The target is a phage protein from Burkholderiales, and the sequence used here may be a single domain of it.

Target sequence: MDIKTYLSEKRGRVSGLARAIGAFQSDVSAWKKGSRPVPVHFMAAIEFASGKQVTRREMRPDDWHLIWPEIADGEAGPAPGCLAEGASNC

The site is a largely helical surface with adjoining loops, combining basic side chains with a hydrophobic patch. The binder is an antibody Fv, numbered sequentially along each chain.

Starting design: VH: EVQLVESGGGLVKPGGSLRLSCAASGFTLSSYNMNWVRQAPGKGLEWVSSILFYNGRTYYPDSLKGRFTISRDSAKNSLYLQMNSLRADDTAVYYCAREEILYGPDDTDPGGYWGQGTLVTVSS VL: QPVLTQPPSVSGAPGQRITISCTGSSSNMGEDSDVHWYQQLPGTAPKLLIYGDDDRPSGVPDRFSGSKSGTSASLAITGLQAEDEADYYCQSHLENKPYYETFGTGTKVTVL

In silico complex, binder last:
Amino acid sequence: MDIKTYLSEKRGRVSGLARAIGAFQSDVSAWKKGSRPVPVHFMAAIEFASGKQVTRREMRPDDWHLIWPEIADGEAGPAPGCLAEGASNC
Amino acid sequence: EVQLVESGGGLVKPGGSLRLSCAASGFTLSSYNMNWVRQAPGKGLEWVSSILFYNGRTYYPDSLKGRFTISRDSAKNSLYLQMNSLRADDTAVYYCAREEILYGPDDTDPGGYWGQGTLVTVSS
Amino acid sequence: QPVLTQPPSVSGAPGQRITISCTGSSSNMGEDSDVHWYQQLPGTAPKLLIYGDDDRPSGVPDRFSGSKSGTSASLAITGLQAEDEADYYCQSHLENKPYYETFGTGTKVTVL
Repeated sequence: MDIKTYLSEKRGRVSGLARAIGAFQSDVSAWKKGSRPVPVHFMAAIEFASGKQVTRREMRPDDWHLIWPEIADGEAGPAPGCLAEGASNC
Repeated sequence: EVQLVESGGGLVKPGGSLRLSCAASGFTLSSYNMNWVRQAPGKGLEWVSSILFYNGRTYYPDSLKGRFTISRDSAKNSLYLQMNSLRADDTAVYYCAREEILYGPDDTDPGGYWGQGTLVTVSS
Repeated sequence: QPVLTQPPSVSGAPGQRITISCTGSSSNMGEDSDVHWYQQLPGTAPKLLIYGDDDRPSGVPDRFSGSKSGTSASLAITGLQAEDEADYYCQSHLENKPYYETFGTGTKVTVL
């Protein structure tokens, strides 16, 4: 889900997320209101602290592959045959 | 059952050092934010230090920064407080606490667990 | 440390309703801040009583309730009992720092 929905869905998420990731609570409140964008350097922490309810892909749909290439590798998984075991099955 | 057991308190002279320990059982300590909180005799609660679960960042009030150091050891499931340059006004019961969780997926256990404390007395 | 202000003491007879105020500022008790309440029985460690302004952990009686409005929070105890005689602390975090806990000044509840 998007960050604004996540922070509004249940009480305590602004305060709890701020504490979990070490952000200013006022900045997290601003993310909830949409008055300030989420900094990229917090997005991995938000994904982790939210239990993947808010993901880096959702926060950066157009360029997450460029920012976090390690997620792109994890998304591919063991190739279901494209490149795994010498078989190409894409 | 969640338990936190503090140890290492005692009598120390001003300018001395002391290391407090907190043994955790019933949960994985490194999966939660952990706090030290102190209470001087007959006084209220005062936040001393915190360590964040996800990145191990540590936080202190400005008055204690540089003198006190929080750390953890995942293998021993334990939290520590190193206290240096101790003063008479550091005399207190020191509590180890697991922070409340108000985020993440469904968790029916809000946290907020405290140990019984260990007494530190700083006196000439 | 920044401080949340509580009355030093509150008293009531058995069965009465009492309230404990916790007064802060926009820096430690704003719109999106959360207030927690701790009960400390004599000679024991604090115990979580209310979290997230108004939620009770499992095992806490429903005669304990919390509320927050503006920069002030309140703990209410209805049907006051002798076992409620304790010190009570509110707690929140500063909104303008990455991580900074603050406790209220504490309230001694006496059951008459």

Initially, the heavy chain covers the hydrophobic target residues Ala20, Ile21, Ala45, Phe48 and Ala49. Light-chain aspartates pair with target Arg11 and Lys32, and both chains meet at target Arg19. Every structure described is a prediction, and every outcome is derived from such models without measurement. Each step modifies the parent sequence, the best design so far, and its replacements are kept only where stated.

## Step 1

Heavy-chain Leu52Asp with light-chain Asp32Arg is predicted to be severely damaging. No reliable complex is modelled. Light-chain Asp32 hydrogen-bonds to target Ser29 and pairs with target Lys32, so arginine plausibly brings repulsion, although the new heavy-chain charge near target Ile21 may also contribute.

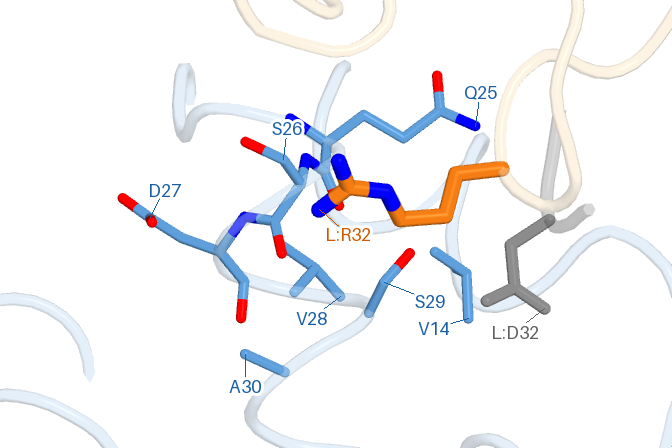
Light-chain Asp32Arg near target Val14, Gln25 and Ser29, with the old side chain gray, the new orange and target residues blue. Each close-up shows one of several predicted models, with close polar atoms joined by dashes; a bond that most other predictions lack is treated as absent in the text.

## Step 2

Heavy-chain Leu102Ile with light-chain Asp32Ile is predicted to be tolerated. Neither isoleucine keeps its predecessor's contacts, including packing on target Gly12 and the salt bridge to target Lys32, respectively. That bridge therefore appears dispensable.

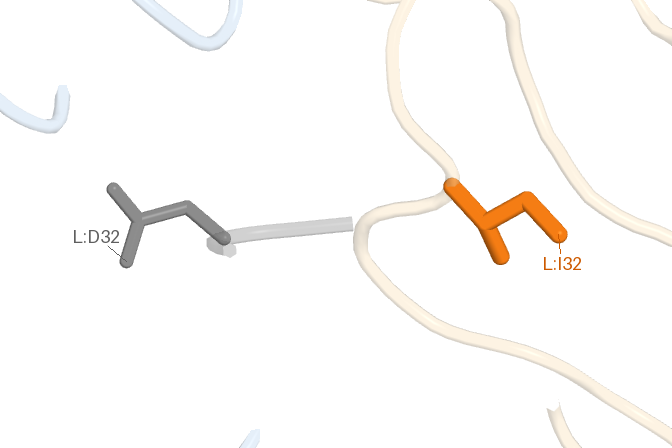
Light-chain Asp32Ile, with no target residue near enough to show.

## Step 3

Heavy-chain Glu100Pro with light-chain His93Leu and Glu95Lys leaves predicted binding essentially unchanged. Target Arg19 loses its bonds to heavy-chain Glu100 and light-chain His36, but gains a salt bridge to light-chain Glu101, which may compensate.

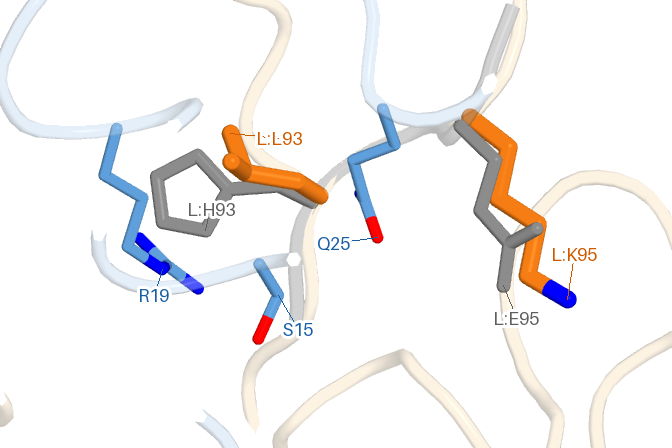
Light-chain His93Leu and Glu95Lys beside target Ser15, Arg19 and Gln25.

## Step 4

Light-chain His93Leu with Tyr99Arg is predicted to improve binding, and both enter the parent sequence. Whereas histidine packs only against target Arg19, leucine also reaches target Ala18 and Gln25. The new arginine preserves tyrosine's packing on target Arg19 and adds a hydrogen bond to its backbone. Together, these gains apparently outweigh the closeness of two positive charges.

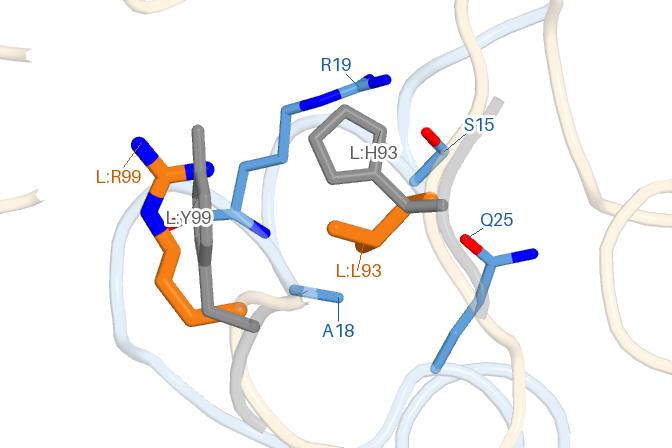
Light-chain His93Leu and Tyr99Arg with target Ala18, Arg19 and Gln25.

## Step 5

Heavy-chain Ile101Val with light-chain Pro98Val is neutral in silico. The light-chain valine extends proline's contact with target Phe24 to Gly22 and Ala23, perhaps offset by lost hydrogen bonds to target Gln25. The heavy-chain position is peripheral.

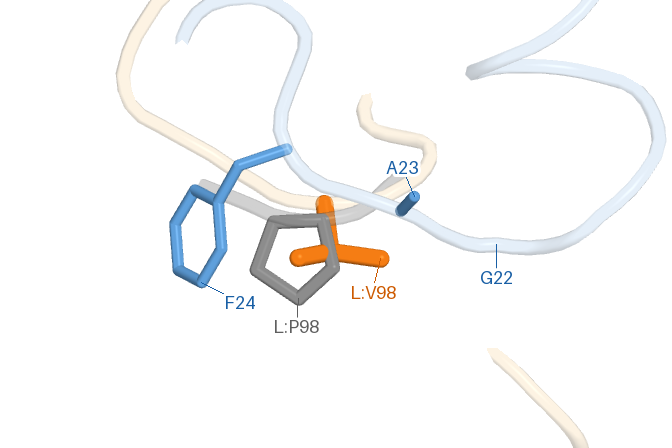
Light-chain Pro98Val beside target Gly22, Ala23 and Phe24.

## Step 6

Heavy-chain Glu99Lys with light-chain Tyr51Val is predicted to impair binding greatly. The model cannot place the antibody convincingly. Lysine may repel target Arg19, which the glutamate grazes, while the framework tyrosine, lacking stable target contacts, could matter indirectly.

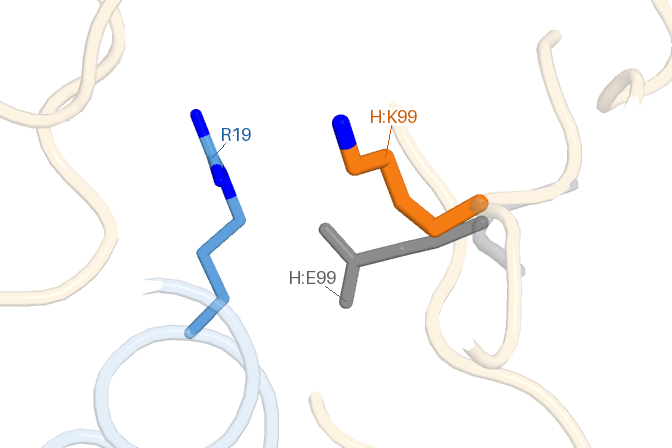
Heavy-chain Glu99Lys near target Arg19.

## Step 7

Heavy-chain Gly104Tyr with light-chain His36Asp and Ser92Glu performs much like the parent sequence in silico. The aspartate turns a hydrogen bond to target Arg19 into a salt bridge, but light-chain Asp34 loses its own, suggesting a mere exchange of partners. The other two positions remain marginal.

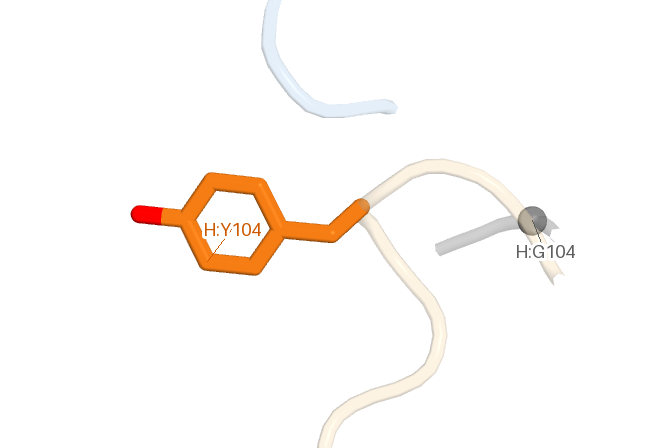
Heavy-chain Gly104Tyr, with no target residue within drawing range.

## Step 8

Heavy-chain Tyr54Met with Pro105Tyr is predicted to be tolerated. In a shifted pose, methionine gives up tyrosine's hydrogen bond to the target Ile21 backbone but packs more widely, adding target Ala20, Phe48 and Ala49. Hydrophobic coverage may thus substitute for that bond. Heavy-chain Tyr105 only brushes the patch.

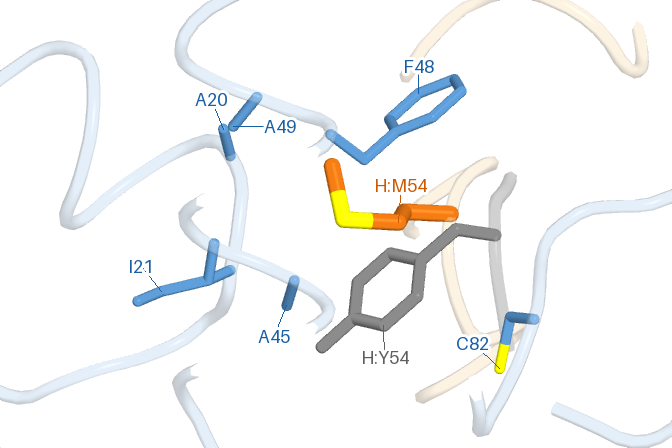
Heavy-chain Tyr54Met among target Ala20, Ile21, Ala45, Phe48 and Ala49.

## Step 9

The combination of light-chain Leu93Tyr, Glu95Met and Glu101Met underperforms in silico. Target Arg19 loses salt bridges to light-chain Glu101 and Asp34, and the tyrosine lacks leucine's packing on target Ala18 and Gln25. Either loss could be responsible, whereas light-chain Met95 preserves the backbone bonds at its position.

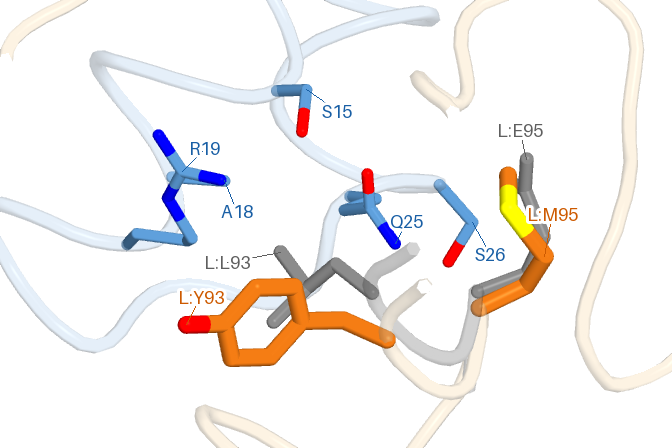
Light-chain Glu95Met and Leu93Tyr with target Ala18, Arg19, Gln25 and Ser26.

## Step 10

Light-chain Gly52His with Asp54Gly is predicted to be advantageous, and both are carried forward. Where glycine scarcely reaches the target, histidine packs against target Arg11 and Gly12 and hydrogen-bonds to the Arg11 backbone. This may outweigh the lost salt bridge between light-chain Asp53 and target Arg11, although neither replacement is tested alone.

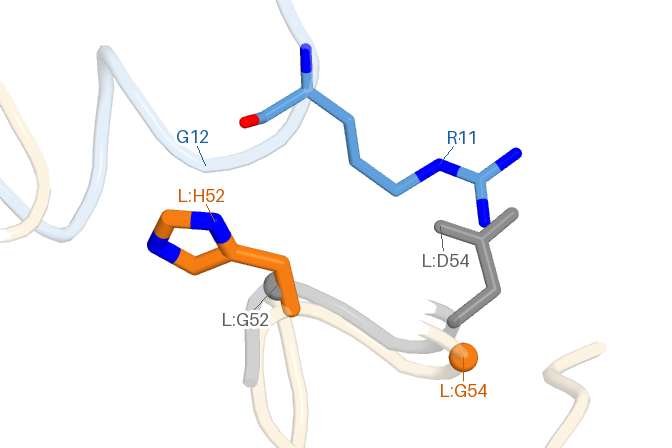
Light-chain Gly52His and Asp54Gly beside target Arg11 and Gly12.

## Step 11

Heavy-chain Tyr103Trp with light-chain Glu95Met and Lys97Glu outperforms the parent sequence in silico, and all three are retained. Tryptophan keeps tyrosine's contacts with target Tyr6, Gly16, Ala20 and Ala49, its larger ring perhaps covering the small residues better. Methionine loses a side-chain hydrogen bond to target Gln25 but adds packing on target Ser26, keeping backbone bonds to both. Light-chain position 97 stays peripheral, and the individual contributions are unresolved.

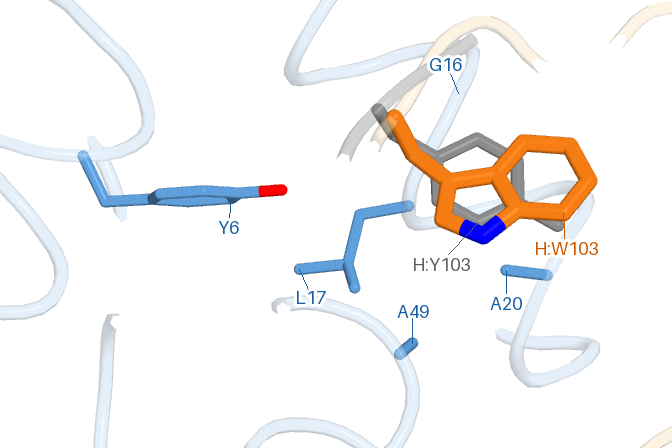
Heavy-chain Tyr103Trp among target Tyr6, Gly16, Ala20 and Ala49.

## Step 12

Heavy-chain Tyr54Glu and Trp103Phe with light-chain Leu93Ser are predicted to be highly damaging. No dependable binding mode emerges. All three shrink packing side chains, and the glutamate would bring a presumably unfavorable charge to the hydrophobic patch.

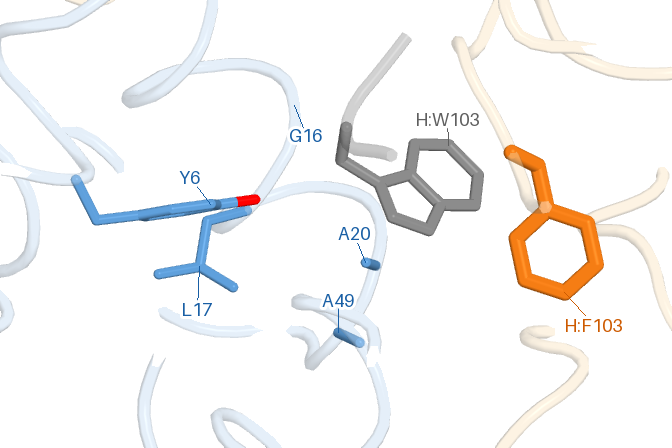
Heavy-chain Trp103Phe with target Tyr6, Gly16, Ala20 and Ala49.

## Step 13

Heavy-chain Tyr59Gln with light-chain Leu93Glu underperforms by a wide margin in silico. Glutamate pairs with target Arg19 but forfeits leucine's packing on target Arg19 and Gln25, and the antibody shifts. Since heavy-chain Tyr59 makes little contact, the light-chain replacement is the likelier cause.

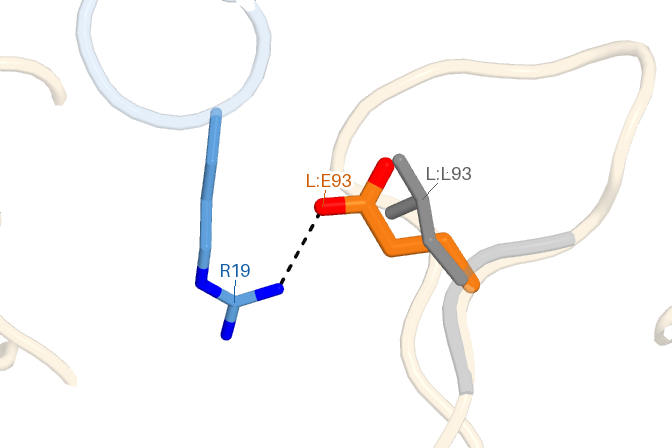
Light-chain Leu93Glu beside target Arg19.

## Step 14

Light-chain His52Gly with Leu93Tyr is predicted to impair binding severely. Glycine surrenders histidine's hold on target Arg11 and Gly12. Tyrosine hydrogen-bonds to target Arg19, but leucine's packing on target Gln25 and the salt bridge from light-chain Glu101 disappear. Both replacements may contribute.

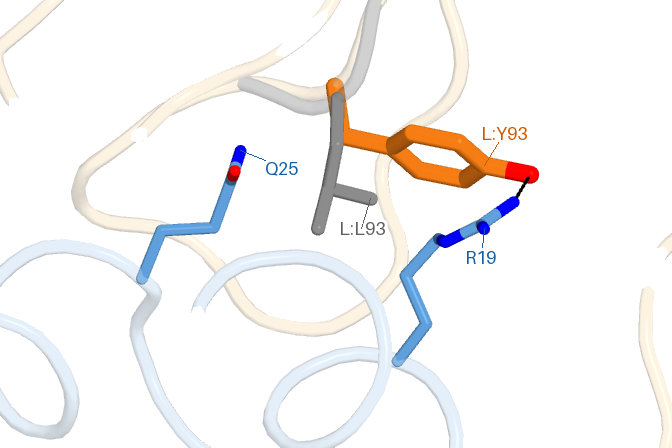
Light-chain Leu93Tyr with target Arg19 and Gln25.

## Step 15

Heavy-chain Tyr54Val with light-chain Leu94Thr and Asn96Lys falls far below the parent sequence in silico. The pose moves, valine misses target Phe48, and lysine loses asparagine's hydrogen bond to target Ser26, probably weakening two separate parts of the interface. Light-chain position 94 remains marginal.

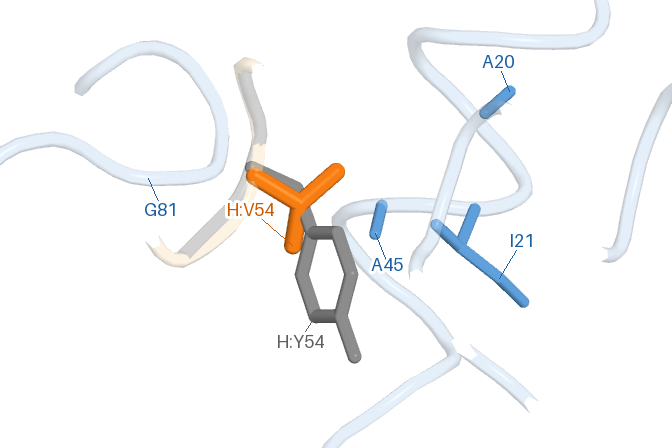
Heavy-chain Tyr54Val near target Ala20, Ile21 and Ala45.

## Step 16

Heavy-chain Tyr54Asn with Pro105Tyr is predicted to be strongly damaging. Asparagine bonds to the target Ile21 backbone but keeps only target Ala45 of tyrosine's packing partners, and the pose shifts. Because Pro105Tyr is tolerated alongside methionine in an earlier parent sequence, lost hydrophobic coverage is the more plausible explanation.

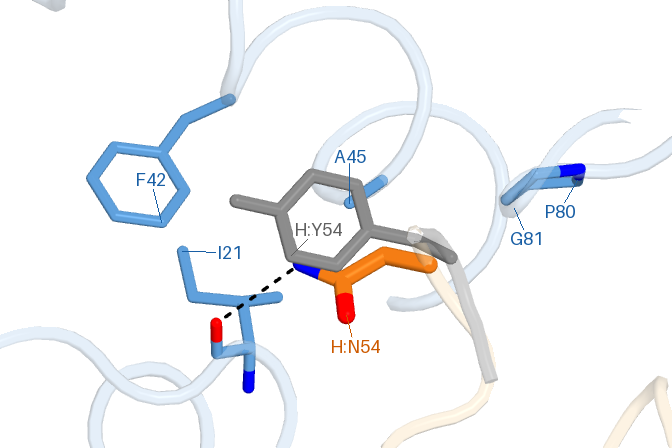
Heavy-chain Tyr54Asn near target Ile21, Phe42 and Ala45.

## Step 17

Light-chain Glu31Asp with Leu93Ser greatly underperforms in silico. The shorter aspartate loses the salt bridge to target Lys33. Serine keeps a backbone hydrogen bond to target Gln25 but none of leucine's packing, so insufficient reach may matter at both positions.

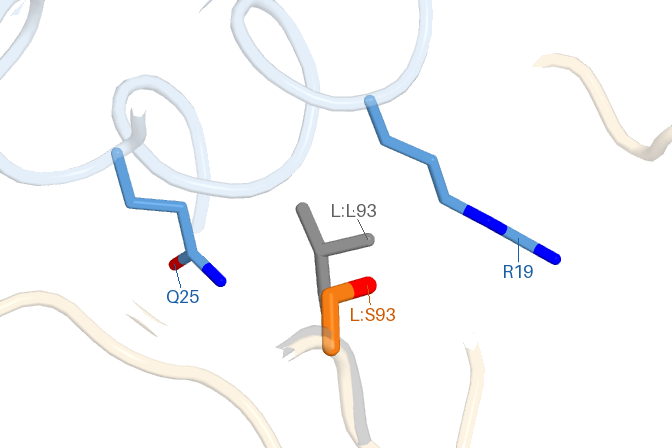
Light-chain Leu93Ser beside target Arg19 and Gln25.

## The resulting interface

The best design is that of step 11, whose predicted binding far exceeds that of the start. It carries heavy-chain Tyr103Trp and light-chain Gly52His, Asp54Gly, His93Leu, Glu95Met, Lys97Glu and Tyr99Arg.

Final design: VH: EVQLVESGGGLVKPGGSLRLSCAASGFTLSSYNMNWVRQAPGKGLEWVSSILFYNGRTYYPDSLKGRFTISRDSAKNSLYLQMNSLRADDTAVYYCAREEILWGPDDTDPGGYWGQGTLVTVSS VL: QPVLTQPPSVSGAPGQRITISCTGSSSNMGEDSDVHWYQQLPGTAPKLLIYHDGDRPSGVPDRFSGSKSGTSASLAITGLQAEDEADYYCQSLLMNEPRYETFGTGTKVTVL

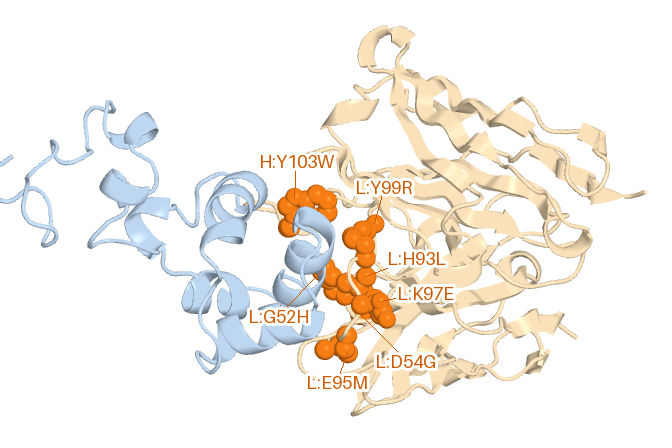
The final complex, with the target pale blue, the binder pale orange and side chains differing from the start as orange spheres.

The predictions favor large, mostly nonpolar side chains over the target's hydrophobic patch: tyrosine or methionine at heavy-chain position 54, and tryptophan at 103. In the light chain, they favor Leu93 against target Arg19 and Gln25, His52 against target Arg11 and Gly12, and backbone pairing from position 95 to target Gln25 and Ser26. Acidic light-chain residues 31, 32, 53 and 101 complement target Lys33, Lys32, Arg11 and Arg19, respectively, although not every salt bridge appears necessary.

They disfavor small or charged residues at heavy-chain position 54, serine, glutamate or tyrosine at light-chain position 93, and charge reversal at light-chain position 32 or heavy-chain position 99. Because every step combines replacements, these preferences remain inferences, best supported where a position is varied repeatedly.